# Mutating an antibody Fv against a DUF6504 protein

The target is a DUF6504 domain-containing protein from Chloroflexota.

Target sequence: MSKLFKEAKRLEVEEGVQHEPAALLYRGRREGVGETLKQWRVVQGWWRRPVEREYFQVRTESGTVCDLYRNLLTGVWYLQRIYD

Starting Fv, with heavy chain (HC) and light chain (LC) each numbered sequentially: VH: DVQLQESGPSLVKPSQTLSLTCSVTGDSKNMYLMSWIRKFPGNRLEYMGYVILDASNIYNPSLKSRISITRDTSKNQYYLDLNSVTTEDTATYYCANGVYGYWGQGTLVTVSA VL: DIVLTQSPATLSVTPGNSVSLSCRASQSVDDLVHWYQQKSHESPRLLIKAASTRMSGIPSRFSGSGSGTDFTLSINSVETEDFGMYFCQQGFTYPYTFGGGTKLEIK

All structures and binding effects described here are computed, and only experiments could confirm them.

## 1. LC Y94D

Predicted binding is essentially unchanged by LC Y94D, which trades an aromatic ring in CDR-L3 for a short acid. Neither version can be placed reliably on the target, so there are no contacts to compare. The starting design remains the current lead.

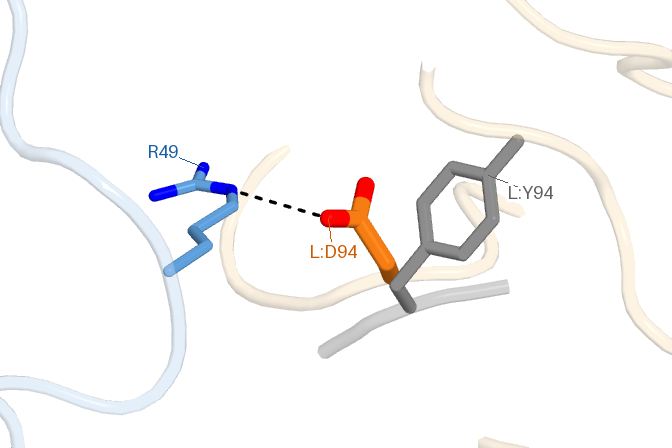
LC Y94D near target R49, with the old binder laid onto the new pose, the old side chain gray, the new one orange and the target blue. Only one of the repeated predictions is pictured each time, with dashes for its possible hydrogen bonds; the description keeps to bonds found in a majority of the models.

## 2. LC K49A

The framework mutation LC K49A gives a poorer predicted binder. It removes a long, positively charged side chain, but without a dependable binding geometry the loss cannot be traced to a contact.

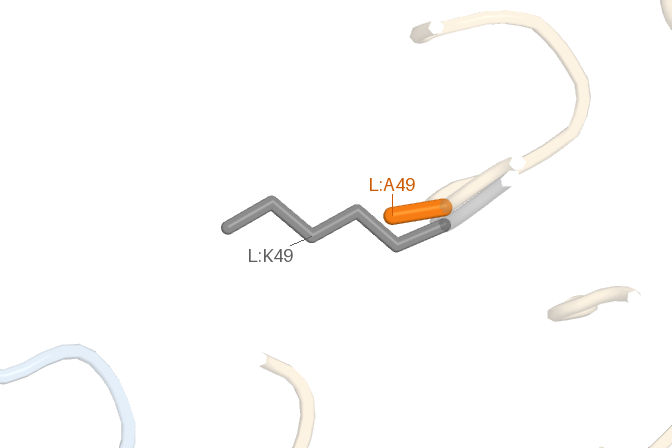
LC K49A, with the old binder laid onto the new pose and no target residue close enough to draw.

## 3. HC N30Y and HC I58W

Combining HC N30Y in CDR-H1 with HC I58W in CDR-H2 lowers predicted affinity. Both introduce bulky aromatics, but the complex remains ill defined, and either could be responsible.

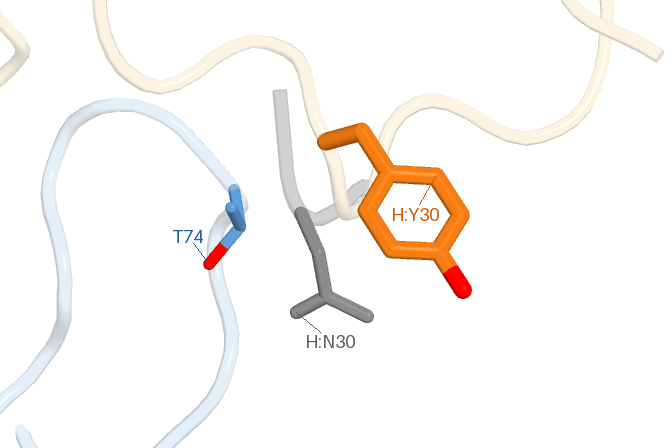
HC N30Y near target T74, with the old binder laid onto the new pose.

## 4. LC Y96S

LC Y96S underperforms the current lead in silico. Serine keeps a hydroxyl at this CDR-L3 position while giving up the ring. Again, no trustworthy interface is available to explain the result.

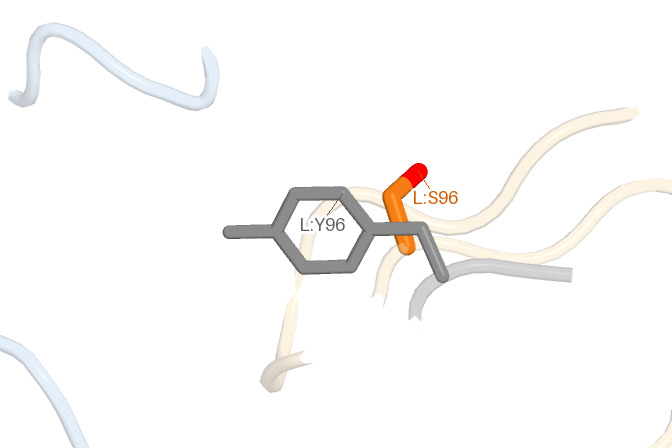
LC Y96S, with the old binder laid onto the new pose and no target residue within drawing range.

## 5. LC S52Y

With LC S52Y in CDR-L2, predicted affinity rises sharply. The Fv now takes up a well-defined position, with the new tyrosine lying against target R10 and hydrogen bonding to it. Tyrosine suits arginine because it offers both a broad ring face and a hydroxyl, a combination that plausibly anchors the complex. This candidate becomes the current lead.

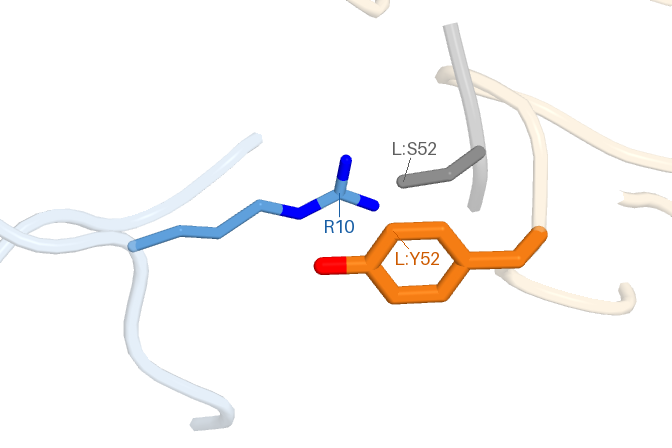
LC S52Y beside target R10.

## 6. HC N30Y

On its own, HC N30Y leaves predicted binding about the same. The asparagine hydrogen bonds to the backbone of target Q18 and rests against target H19, whereas tyrosine keeps only the H19 contact. Its larger surface may offset the lost bond. The current lead keeps asparagine.

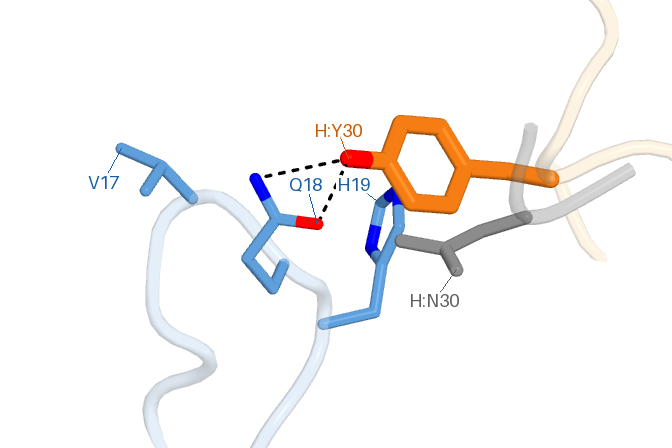
HC N30Y with target V17, Q18 and H19.

## 7. LC A50S

LC A50S is expected to reduce affinity greatly. This CDR-L2 alanine hydrogen bonds to target R10 through its backbone, and with serine the Fv no longer docks convincingly. Serine has the same backbone groups, so that bond alone does not explain the loss. The site may be sensitive to side-chain size or polarity.

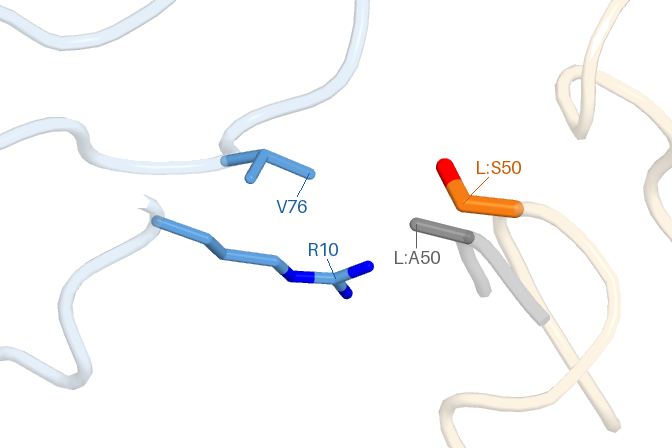
LC A50S with target R10 and V76.

## 8. LC A50G and LC Y52D

When LC A50G is paired with LC Y52D, predicted affinity falls steeply. Both original residues engage target R10, and their replacement leaves the binding mode uncertain. Aspartate could in principle pair with arginine, but it lacks tyrosine's ring and reach, while glycine may loosen the loop. Their effects cannot be separated here.

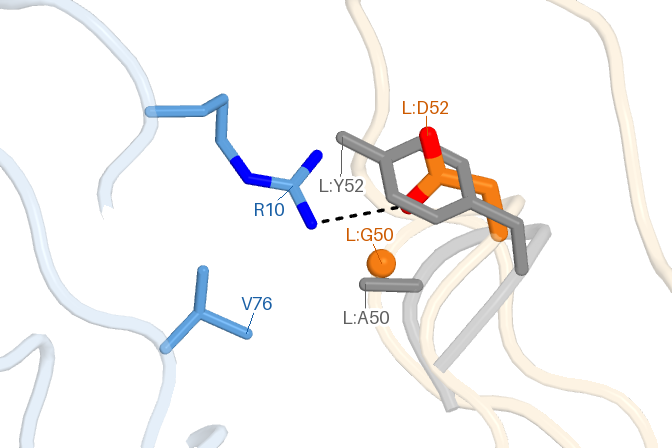
LC A50G and LC Y52D with target R10 and V76.

## 9. LC A50W and LC F92E

The candidate carrying LC A50W and LC F92E is a far poorer predicted binder. In the current lead, LC A50 bonds to target R10 and LC F92, in CDR-L3, leans on target R49. The candidate has no reliable placement. Tryptophan may crowd CDR-L2, or glutamate may be a poor substitute for the ring despite its complementary charge.

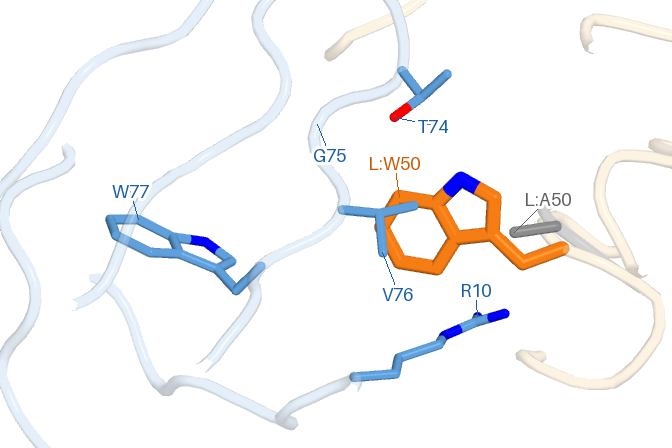
LC A50W laid onto the earlier design's pose, with target R10, T74, G75, V76 and W77.

## 10. LC F92Y

LC F92Y performs much like the current lead in silico. The ring still lies against target R49, and the residue adds a hydrogen bond to it. Such bonds can bring little when they merely replace bonds to water, which may be the case here. Phenylalanine stays.

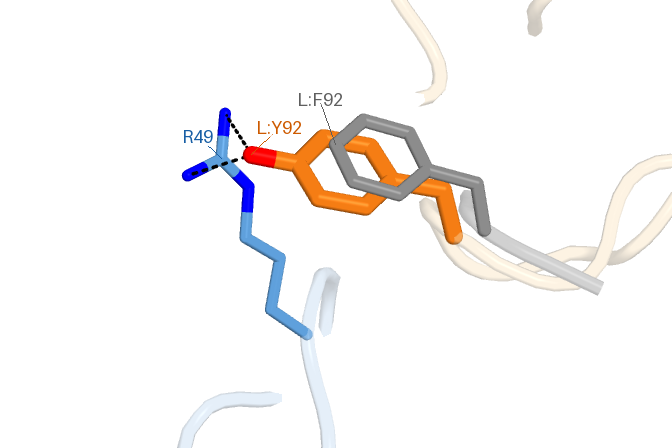
LC F92Y beside target R49.

## 11. HC K29F and HC A55Y

Together, HC K29F and HC A55Y make little difference to predicted affinity. In CDR-H1, position 29 gives up a glancing contact with target Q18. In CDR-H2, tyrosine reaches target V43, where alanine had no lasting partner. The effects may be small or may cancel, and neither mutation is kept.

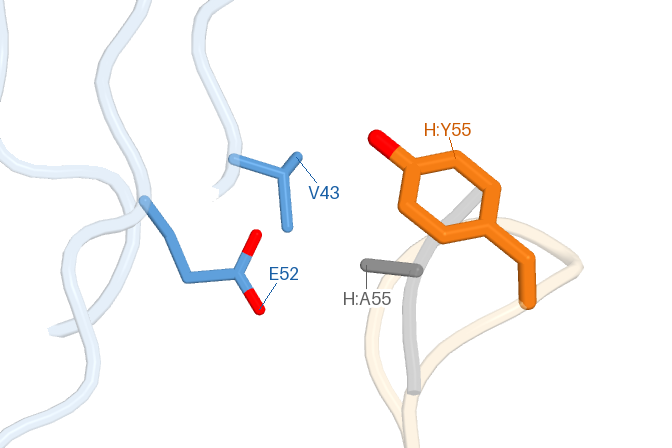
HC A55Y with target V43 and E52.

## 12. HC M34W and HC I52L

Predicted binding is improved by HC M34W in CDR-H1 together with HC I52L in CDR-H2. HC position 34 makes no persistent target contact before or after. At HC position 52, leucine keeps isoleucine's contact with target E52 but loses target L72.

Elsewhere, HC Y100 gains packing and a hydrogen bond with target E15, and HC N30 settles against target Q18, while HC Y32 loses its bond to the target L72 backbone. The benefit may therefore be an indirect adjustment of the loops, attributable to neither mutation alone. Both enter the current lead.

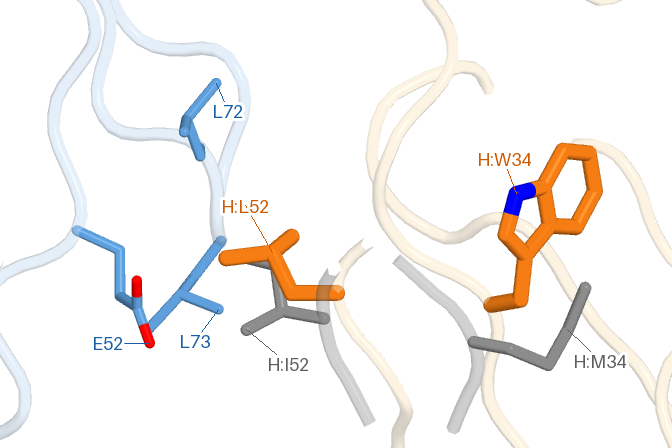
HC I52L and HC M34W with target E52, L72 and L73.

## 13. HC Y100L and LC Y52R

HC Y100L with LC Y52R underperforms by a wide margin in silico. HC Y100, in CDR-H3, hydrogen bonds to target E15, H19 and R70, which a leucine side chain cannot do. LC R52 puts a positive charge where tyrosine met target R10, inviting repulsion. Either mutation could explain why the Fv loses its defined placement.

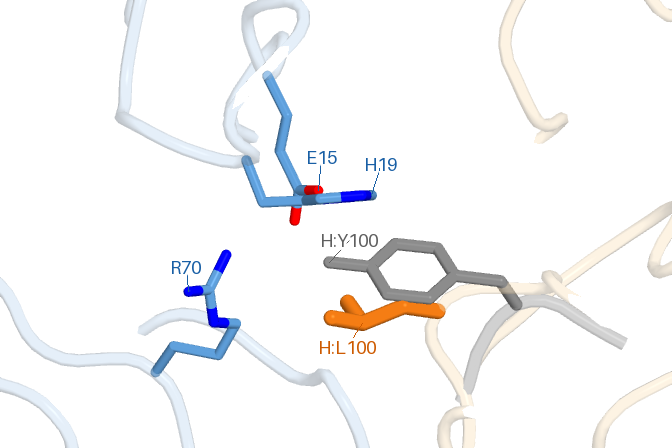
HC Y100L with target E15, H19 and R70.

## 14. HC G98T

HC G98T is expected to enhance affinity, and it joins the current lead. Neither residue at this CDR-H3 position consistently touches the target. Packing is actually lost between HC N30 and target Q18, and between HC V99 and target G75, so the contacts do not explain the gain. One possibility is that threonine restrains a loop that glycine leaves flexible.

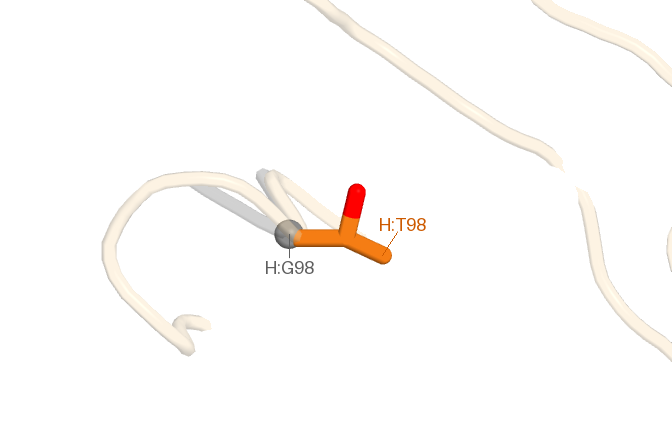
HC G98T, with no target residue near enough to show.

## 15. HC V99N and LC Y52E

Predicted binding is greatly reduced by HC V99N combined with LC Y52E. In CDR-H3, valine sits against target L73 and T74. Asparagine instead touches target T74 and G75 and hydrogen bonds to the backbones of target L72 and G75. Meanwhile, LC E52 fails to hold target R10, and LC Y94 loses a backbone hydrogen bond to target R48.

Neither the new bonds nor added CDR-H1 packing against target Q18 and H19 compensates. Losing LC Y52 is a plausible cause, although that change is never tested alone.

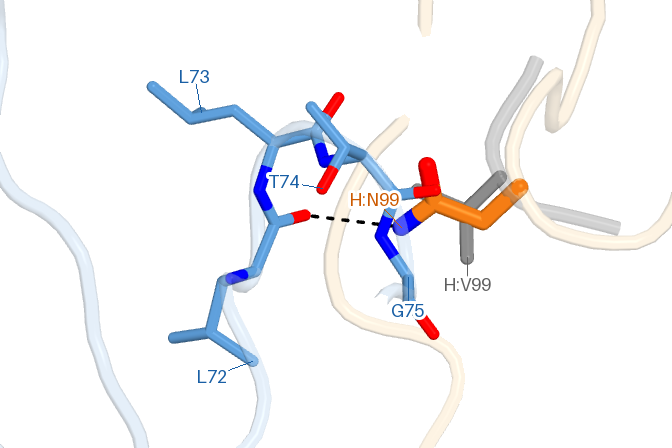
HC V99N with target L72, L73, T74 and G75.

## 16. HC S56H and LC G91L

With HC S56H in CDR-H2 and LC G91L in CDR-L3, the candidate outperforms the current lead in silico. Serine only grazes target E52, whereas histidine rests against target V43. Leucine reaches target T74 from a position that had no stable contact.

Around them, HC L52 picks up target L72, while both HC V99's packing and LC K49's hydrogen bond to the target backbone move from T74 to G75. The larger side chains may fill spare room at the interface, though their separate contributions are unknown. Both are kept.

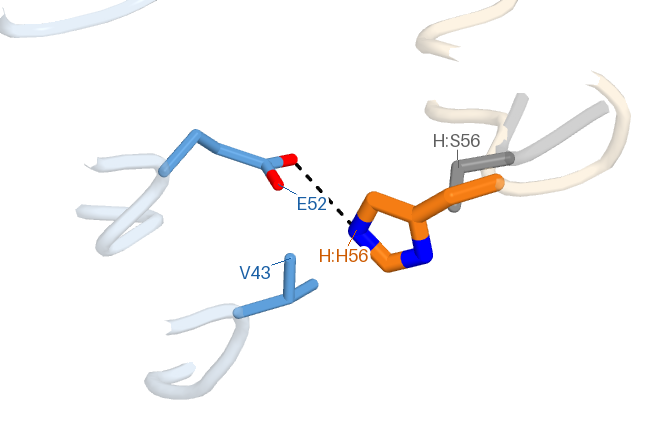
HC S56H with target V43 and E52.

## The resulting design and what the target favors

Candidate 16 is the best overall and a far better predicted binder than the start. It carries HC M34W, I52L, S56H and G98T, plus LC S52Y and G91L.

Final sequence: VH: DVQLQESGPSLVKPSQTLSLTCSVTGDSKNMYLWSWIRKFPGNRLEYMGYVLLDAHNIYNPSLKSRISITRDTSKNQYYLDLNSVTTEDTATYYCANTVYGYWGQGTLVTVSA VL: DIVLTQSPATLSVTPGNSVSLSCRASQSVDDLVHWYQQKSHESPRLLIKAAYTRMSGIPSRFSGSGSGTDFTLSINSVETEDFGMYFCQQLFTYPYTFGGGTKLEIK

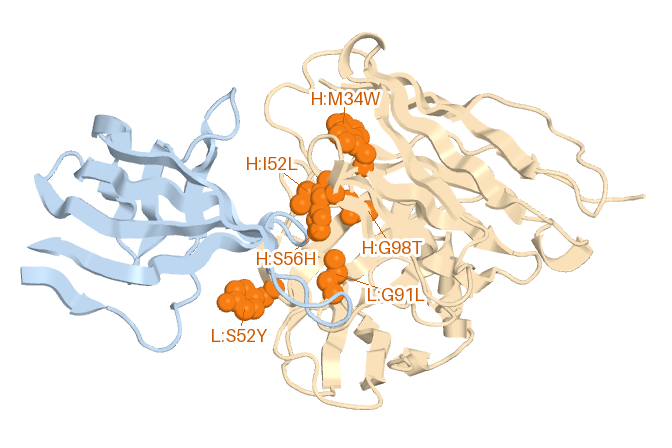
The final complex, with the target pale blue, the binder pale orange and side chains that differ from the start as orange spheres.

The predictions most clearly favor tyrosine at LC 52 against target R10. That arginine is also held by an LC D31 salt bridge and by hydrogen bonds from LC T53 and the LC A50 backbone. Aromatics meet other arginines too: phenylalanine or tyrosine serves at LC 92 against target R49, and LC Y94 lies against target W47 and R48.

Around target L72 to G75, the modelled interface uses aliphatic side chains at HC 33, 52 and 99 and LC 91, with LC K49 bonding to the target backbone. The polar patch of target E15, H19 and R70 appears to suit tyrosine at HC 100, while histidine at HC 56 covers target V43. Threonine is favored over glycine at HC 98 even without a steady contact.

The predictions argue against replacing LC A50, even with serine. With less certainty, because the mutations come in pairs, they also disfavor leucine at HC 100, asparagine at HC 99, and charged residues in place of the rings at LC 52 and LC 92. At those last two positions, aromatic packing appears to serve the target's arginines better than an opposite charge.